The target is a nucleotide-binding universal stress protein of the UspA family from Desulfobacterales, and the sequence used may represent a single domain.

Target sequence: MYKKIMVPLDGSQLAECVLPHVEAFIKGFNISDVLLVRGMEPVNPDFRTLDNTFDGEIIRQVQEGWREKEKQREASVKDYLEKVAEHFTQKTTTVHTKVLIGDVAENLADYADSNDIDLIIMATHGHSGITRWVMGSMAEKLFRSASVPVFMVRATEAKG

Starting minibinder, 82 residues: SDDDILYGILNKRTYYDDDDDDDDDDDGELYVRYSATIYKLDKNGNLEEVGERKLEGVYNEEDEDEAFDMIYEMFDIAEKLQ

Predicted structure:
Amino acid sequence: MYKKIMVPLDGSQLAECVLPHVEAFIKGFNISDVLLVRGMEPVNPDFRTLDNTFDGEIIRQVQEGWREKEKQREASVKDYLEKVAEHFTQKTTTVHTKVLIGDVAENLADYADSNDIDLIIMATHGHSGITRWVMGSMAEKLFRSASVPVFMVRATEAKG
Amino acid sequence: SDDDILYGILNKRTYYDDDDDDDDDDDGELYVRYSATIYKLDKNGNLEEVGERKLEGVYNEEDEDEAFDMIYEMFDIAEKLQ
């Protein structure tokens, strides 16, 4: 029986196609906790290209600009996750939101293991015709790293 | 397409073989078993299992690739069943 699920979201329309299925899953399995997670890699400019000048102040200004961009990115993602969380109205289910910065697949796997997650629900593309499922490198890394089952949703777009 | 949605569960069970003692550093002693189950969500919100396959007694990366291929094949079968 599944009680705690993790739903990785990346802000794309594909990820949002998962949400009605998550709601069906919550009702069908009586899920108590849903964790909406966005993993993000940091922006990391290469400061070594600036090392041939007097650059303590220049480096500091670049670093501050980078931190401000990261803060804005993180705030935007948190706001998005909170909006998604408002979509779930099931009163018996607690919805959590989390932003993880760093190696995305590793952070997601570690977080799932540390928080007793029972199941990961992800969406992925199916291509029309002869195409195969494409898990993407992040989903594959997550499956290899975590010991938690992965429930994959194949969203069928109108392919004509 | 009828709004039927296919769900796949890929389950990996990992065993550590500590068979005979205190040699905990044998990194090649990892057992992995895979299973894949396909569910269909109908328009009433009911989940129906439409396919299942298990791979037993596997250890290596080629077996993981086979597990992914299983999912792809099972989705093809499920789509034909509608």
């Amino acid at each position: 029986m599944y009680k705690k699920i993790m739903v990785p979201l990346d802000g794309s329309q594909l990820a949002e196609c998962v949400l009605p299925h998550v709601e069906a899953f919550i009702k069908g399995f009586n899920i108590s906790d849903v964790l909406l997670v966005r993993g993000m890699e940091p922006v990391n400019p290469d400061f070594r290209t600036l090392d041939n000048t007097f650059d303590g102040e220049i480096i500091r200004q670049v670093q501050e600009g980078w931190r401000e961009k990261e803060k804005q990115r993180e705030a935007s993602v948190k706001d998005y996750l909170e909006k998604v969380a408002e979509h779930f109205t099931q009163k018996t289910t607690t919805v959590h939101t989390k932003v993880l910065i760093g190696d995305v697949a590793e952070n997601l796997a570690d977080y799932a293991d540390s928080n007793d997650i029972d199941l990961i629900i992800m969406a992925t593309h199916g291509h029309s015709g002869i195409t195969r499922w494409v898990m993407g490198s992040m989903a594959e890394k997550l499956f290899r790293s975590a010991s938690v089952p992965v429930f994959m949703v194949r969203a069928t777009e109108a392919k004509g | 397409s009828d709004d039927d949605i296919l769900y796949g569960i890929l389950n990996k069970r990992t065993y550590y073989d500590d068979d005979d003692d205190d040699d905990d550093d044998d990194d090649g002693e990892l057992y992995v078993r895979y299973s894949a189950t396909i569910y269909k969500l109908d328009k009433n919100g009911n989940l129906e299992e439409v396919g299942e396959r298990k791979l037993e007694g596997v250890y290596n990366e080629e077996d993981e690739d086979e597990a992914f291929d299983m999912i792809y094949e099972m989705f093809d079968i499920a789509e034909k069943l509608q």

The site centres on a hydrophobic target strand running through Val150, Phe151 and Met152. Around it, the target presents a helix bearing His21 and Phe25, another bearing Glu140, Phe143 and Arg144, and a loop containing Trp133 and Met135. The starting binder pairs its first strand with the target strand and lays its helix against target Phe143 and the loop.

Every binding outcome here comes from a computational prediction of the interface, and the structures too are computed rather than measured. Each trial mutates the parent, meaning the best binder so far.

## Trial 1

The combination of p.Leu10Trp in the first strand with p.Tyr72Lys and p.Phe75Leu in the helix ranks lower than the starting design. In the parent, Leu10 touches target Phe143 and pairs with the Val150 backbone, while the binder's Tyr72 and Phe75 both meet target Trp133. The variant cannot be placed reliably, so strand crowding and lost aromatic packing are only possible explanations. The parent stays.

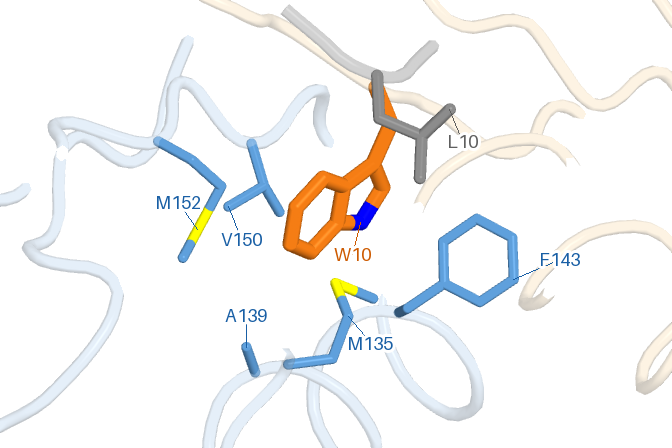
The p.Leu10Trp mutation near target Phe143, Val150 and Met152, with the old side chain gray, the new one orange and target residues blue. In every panel, a dashed line is a polar contact in that particular model; only those that persist from model to model count as bonds in the text.

## Trial 2

With p.Gly8Ala in the first strand and p.Phe68Ile and p.Phe75Leu in the helix, the binder ranks far higher. Ala8 loses glycine's backbone pairing with target Met152, and Ile68 keeps contact with target Glu140 but not Met135 or Phe143. Leu75 stays on target Trp133 and trades Arg154 for Met152.

Meanwhile, binder Ile71 reaches target Phe143, and binder Leu47 forms a backbone hydrogen bond with target Gly28. Smaller helix side chains may let the surfaces settle together, although no mutation is tested alone. This variant becomes the parent.

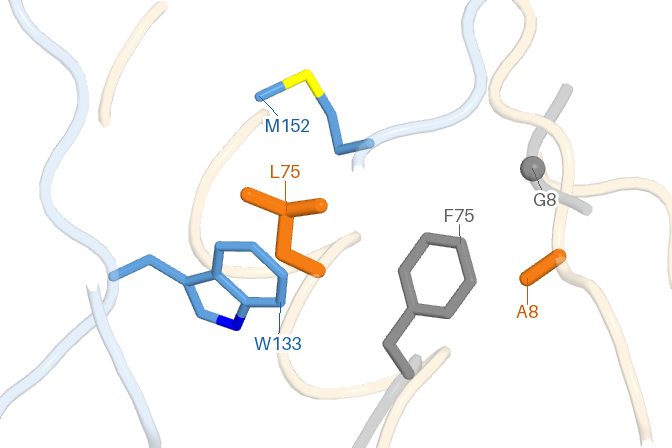
The p.Phe75Leu and p.Gly8Ala mutations with target Trp133 and Met152, the old binder superposed on the new pose.

## Trial 3

Adding p.Asp42Lys in the second strand and p.Asn46Tyr in the third is predicted to be beneficial. Tyr46 rests against target Gly28, which asparagine only grazes; a glycine leaves backbone exposed for a flat ring to cover. Binder position 42 has no persistent contact in either form, though lysine reduces the binder's considerable negative charge. Both mutations carry forward.

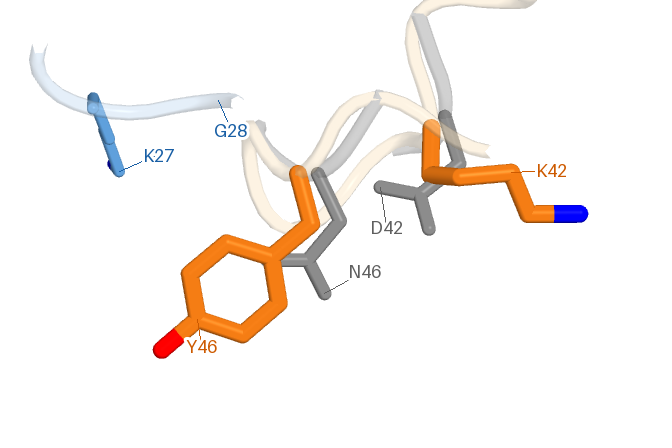
The p.Asn46Tyr and p.Asp42Lys mutations, shown with target Lys27 and Gly28.

## Trial 4

Together, p.Tyr7Glu and p.Tyr46Met are predicted to be highly damaging. The parent's Tyr7 lies against target His21, Phe25 and Phe151, and its Tyr46 covers target Gly28. No dependable binding mode emerges for the variant, which is dropped. A carboxylate plausibly suits that aromatic patch poorly, but losing either ring could matter.

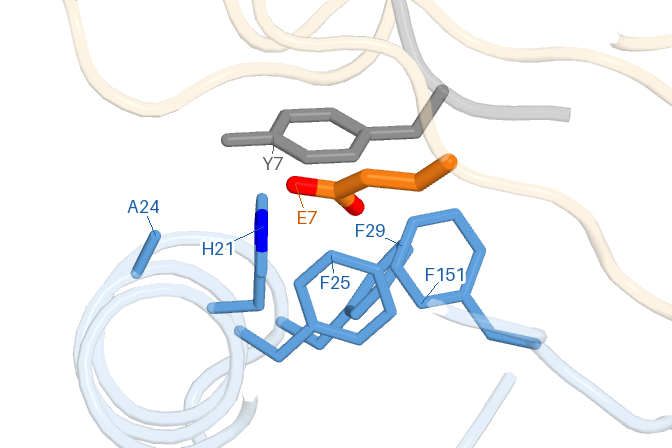
The p.Tyr7Glu mutation near target His21, Phe25 and Phe151, with the variant overlaid on the parent's pose.

## Trial 5

A variant carrying p.Ile9Met, p.Tyr39Glu, p.Glu64Thr and p.Tyr72Phe ranks far lower. In the parent's sheet, Ile9 sits among hydrophobic target residues including Phe25, Leu119 and Phe151, and Tyr39 hydrogen-bonds to target Tyr2. In its helix, Glu64 forms a salt bridge with target Arg144, and Tyr72 hydrogen-bonds to target Glu140 and the Met135 backbone. The variant's placement is too uncertain to show which disruption counts, and the parent stands.

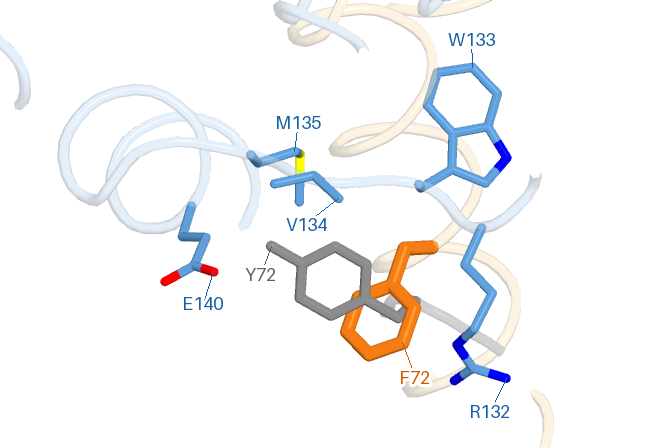
The p.Tyr72Phe mutation beside target Trp133, Val134, Met135 and Glu140, with the variant overlaid on the parent's pose.

## Trial 6

Introducing p.Leu6Pro in the N-terminal loop, with p.Ile9Val and p.Asn11Ala in the first strand, is predicted to be advantageous. The pose shifts: Val9 now pairs with the backbone of target Met152 and touches Trp133, while Ala11 pairs with target Val150 and touches Phe143. The earlier Asn11 only brushes target Tyr2 and Pro149.

Pro6, unlike the leucine it replaces, engages the target, meeting Thr156 and bonding to His21 through its backbone. The gain may reflect the new strand register, helped by valine's preference for strands. All three mutations are kept.

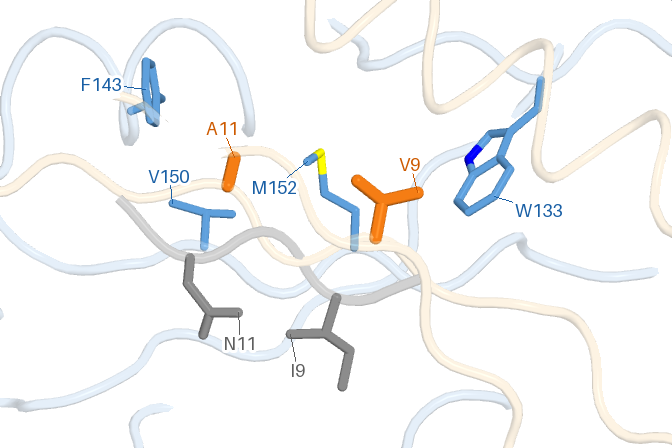
The p.Ile9Val and p.Asn11Ala mutations with target Trp133, Phe143, Val150 and Met152, the old binder superposed on the new pose.

## Trial 7

The set p.Lys12Trp, p.Asp65Glu and p.Leu75Trp underperforms in silico. Trp12 still touches target Pro149, and Glu65 preserves the salt bridge to target Arg144. The clearest change is at binder position 75: leucine contacts the target loop from Trp133 to Met135, whereas tryptophan lies along Met152 to Arg154. Binder Val9 and Ala78 also lose target Trp133, suggesting that the larger ring disturbs loop packing. The set is discarded.

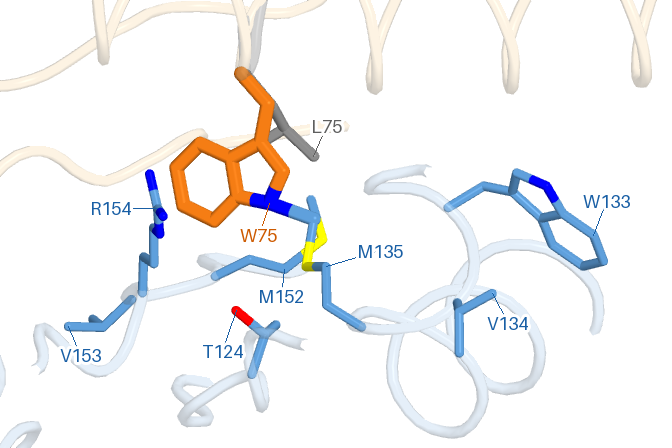
The p.Leu75Trp mutation with target Trp133 to Met135 and Met152 to Arg154.

## Trial 8

The pair p.Arg13Lys and p.Glu52Leu is predicted to be neutral. In the first strand, Lys13 reproduces arginine's hydrogen bonds to the backbone of target Phe143 and Arg144, so either long donor appears to serve. Binder position 52, in the third strand, makes no lasting contact before or after. The parent is retained.

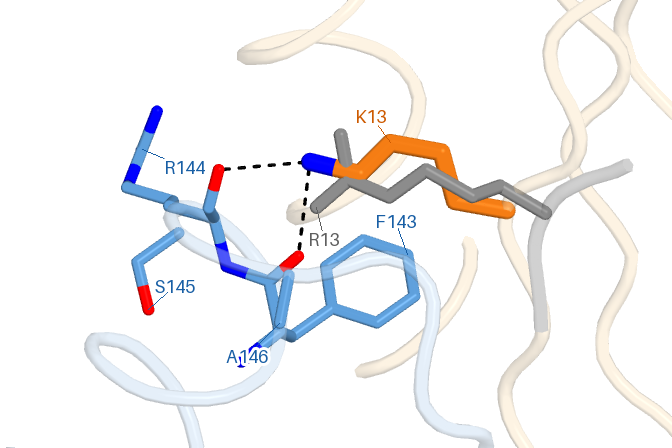
The p.Arg13Lys mutation beside target residues Phe143 to Ala146.

## Trial 9

Combining p.Ala8Lys, p.Arg13Met and p.Glu64Tyr is predicted to be strongly deleterious. Lysine puts a charge where Ala8 meets target Phe151 and Val153. Methionine cannot supply Arg13's side-chain hydrogen bonds to the target backbone, and tyrosine cannot replace Glu64's salt bridge to target Arg144. Each is a plausible cost, but the variant has no trustworthy pose to confirm any, and it is set aside.

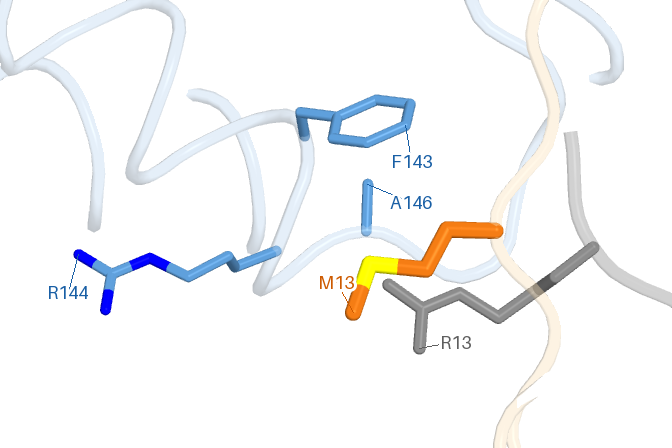
The p.Arg13Met mutation with target Phe143, Arg144 and Ala146.

## Trial 10

With p.Lys12Phe, p.Asn44Tyr and p.Asp65Tyr, the design is predicted to bind more weakly. Phe12 keeps the contact with target Pro149. However, binder loop residue 44 loses its backbone hydrogen bond to target Lys27, and Tyr65 only skims target Arg144, where aspartate forms a salt bridge. These polar losses may explain the decline. Nothing carries forward.

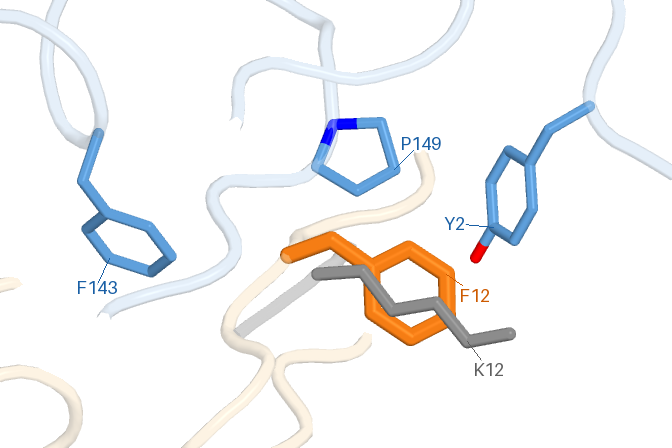
The p.Lys12Phe mutation with target Tyr2, Phe143 and Pro149.

## Trial 11

The variant with p.Asp2Lys, p.Ile5Tyr, p.Gly51Lys and p.Leu55Phe outperforms the parent in silico. In the N-terminal loop, Ile5 touches target Pro20, whereas Tyr5 lies along target Arg154, Ala155 and Thr156, an extended stretch that may suit a broad ring. Binder Tyr72 also gains a hydrogen bond to the target Met135 backbone. The other mutated positions lack stable target contacts but could act through charge or folding, so tyrosine cannot take sole credit. All four mutations enter the parent.

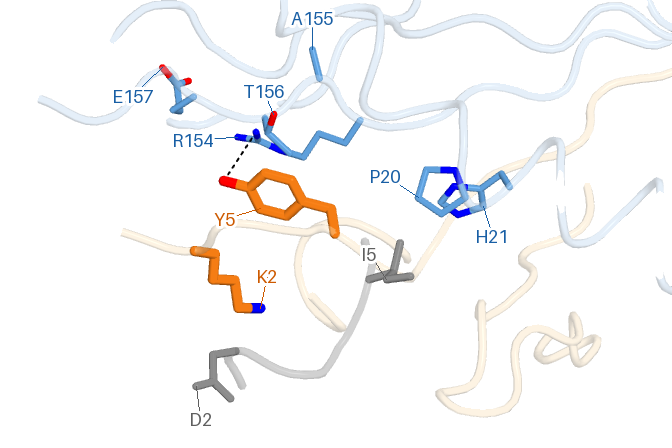
The p.Ile5Tyr and p.Asp2Lys mutations with target Pro20, His21 and Arg154 to Glu157.

## Trial 12

Pairing p.Ala11Tyr with p.Asp65Tyr gives a design that ranks lower. Tyr11 keeps alanine's contacts with target Phe143 and Val150, and Tyr65 replaces the salt bridge to target Arg144 with a hydrogen bond. The pose shifts, separating binder Tyr5 from target Arg154 and Thr156, and binder Val9 from target Trp133. Extra bulk on the paired strand may drive that movement. The parent is unchanged.

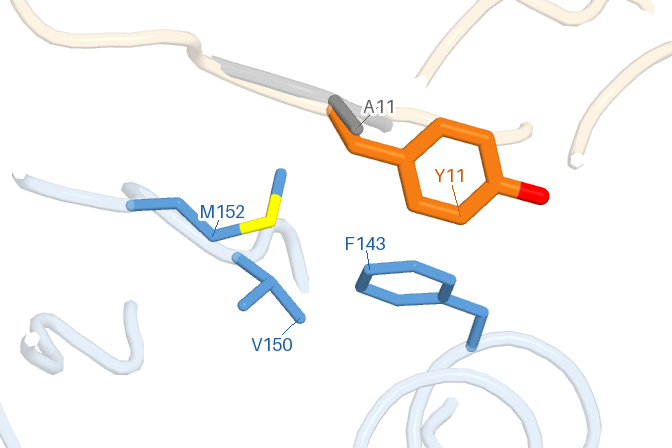
The p.Ala11Tyr mutation next to target Phe143, Val150 and Met152.

## Trial 13

Taken together, p.Tyr5Thr, p.Tyr59Phe, p.Tyr72Phe and p.Leu75Phe are predicted to be deleterious. Thr5 gives up the packing along target Arg154 to Thr156, while binder loop position 59 remains out of steady contact. Lacking a hydroxyl, Phe72 loses the bond to target Met135 and sits against Ala139, Glu140 and Met152. Phe75 keeps target Met135 but leaves Trp133 and Val134. Poorer coverage of the target's loop and C-terminal stretch is a likely cost, and the variant is dropped.

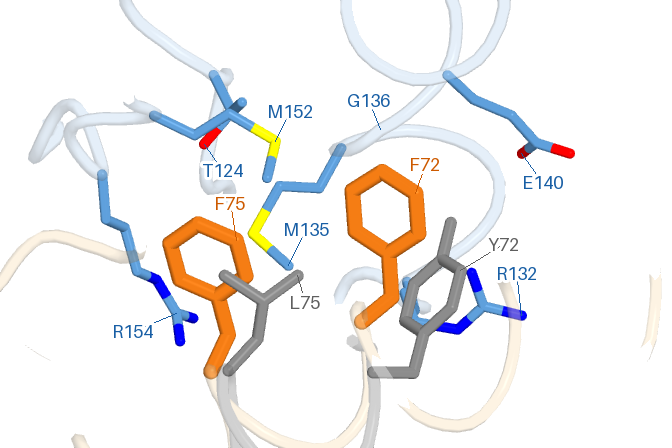
The p.Tyr72Phe and p.Leu75Phe mutations among target Met135, Glu140, Met152 and Arg154.

## Trial 14

The mutations p.Asp3Asn and p.Leu10Tyr are predicted to be tolerated, ranking about level with the parent. Binder residue 3 makes only glancing contact in either form. Tyr10 retains leucine's packing with target Pro149 and Phe151, adds Leu119 and hydrogen-bonds to target Tyr2. Binder Val9, however, loses its packing with target Trp133 and Met152, which may cancel the gain. Neither mutation is adopted.

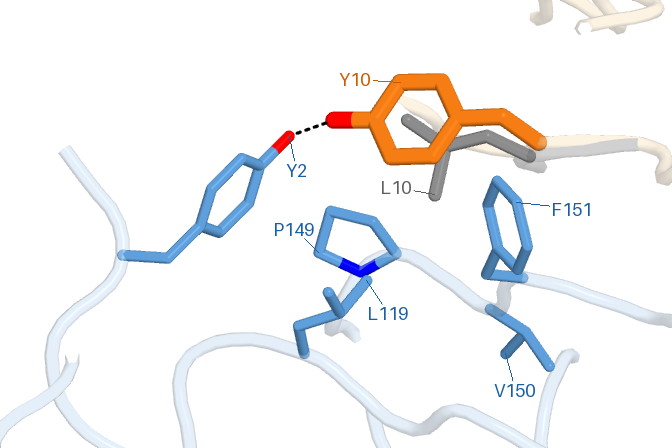
The p.Leu10Tyr mutation with target Tyr2, Leu119, Pro149 and Phe151.

## Trial 15

A design bearing p.Leu10Phe, p.Leu41Tyr and p.Ile71Met underperforms by a wide margin in silico. Phe10 packs much as the tolerated Tyr10 does, without the hydrogen bond. In the second strand, Tyr41 gains a hydrogen bond to target His21 but loses Pro20. In the helix, Ile71 spans target Met135, Phe143 and Met152, whereas Met71 reaches only Met152. Thinning this hydrophobic cluster is a reasonable suspect, though its effect is not isolated. The parent stays.

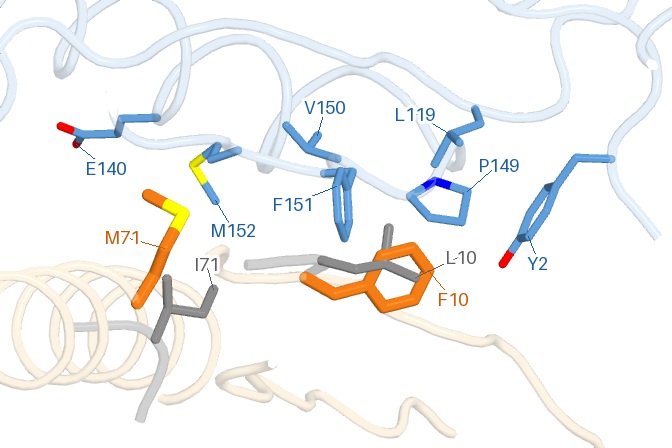
The p.Leu10Phe and p.Ile71Met mutations with target Tyr2, Leu119 and Pro149 to Met152.

## Trial 16

With p.Ala11Val, p.Asp65Arg and p.Leu75Trp in place, the variant is predicted to bind more weakly than the parent. Val11 preserves the backbone pairing with target Val150 and the contact with Phe143. Arg65 loses the salt bridge to target Arg144, as expected for like charges. Trp75 again leaves the target's Trp133 to Met135 segment, this time for Thr124. Both helix mutations may contribute, and the variant is not kept.

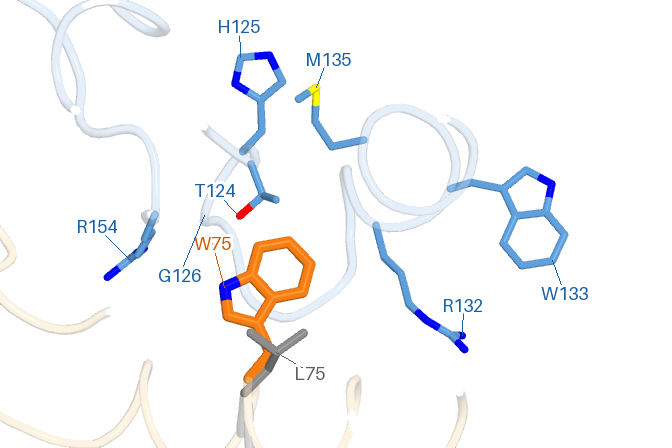
The p.Leu75Trp mutation with target Thr124, Trp133, Met135 and Arg154.

## Final design

The best design overall comes from trial 11. It accumulates the mutations of trials 2, 3, 6 and 11, ranks far higher than the start and has a confidently predicted interface.

Final sequence: SKDDYPYAVLAKRTYYDDDDDDDDDDDGELYVRYSATIYKLKKNGYLEEVKERKFEGVYNEEDEDEAIDMIYEMLDIAEKLQ

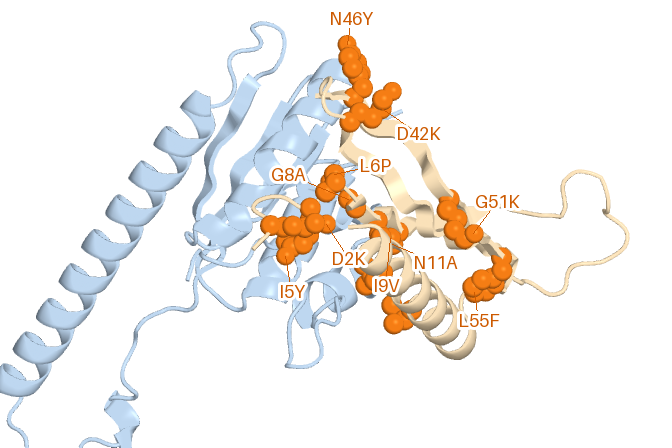
The whole final complex, with the target pale blue, the binder pale orange and side chains that differ from the start as orange spheres.

## What the target wants

The predictions favor a binder strand that extends the target's sheet, with Val9 and Ala11 pairing to target Met152 and Val150. Compact nonpolar side chains suit binder positions 8, 9 and 11. Position 10 accepts leucine or tyrosine over target Pro149 and Phe151, and position 13 accepts arginine or lysine as a donor to the backbone of target Phe143 and Arg144.

On the binder helix, they favor aliphatic Ile68, Ile71 and Leu75 against the surface formed by target Trp133, Met135, Phe143 and Met152, with Tyr72 bonding to the target loop. Acidic binder residues complement the target's arginines: Glu64 and Asp65 meet Arg144, and Glu79 meets Arg154. At the edges, binder Tyr5 covers target Arg154 to Thr156, while binder Leu41, Tyr46 and Leu47 line the target helix from Pro20 to Lys27.

Because mutations are tested in groups, these preferences remain inferences. On that basis, the predictions favor avoiding aromatic bulk at binder positions 11 and 75, charges against the patch around target Phe151, replacement of binder Ile71 or Tyr72, and removal of the acids facing target Arg144.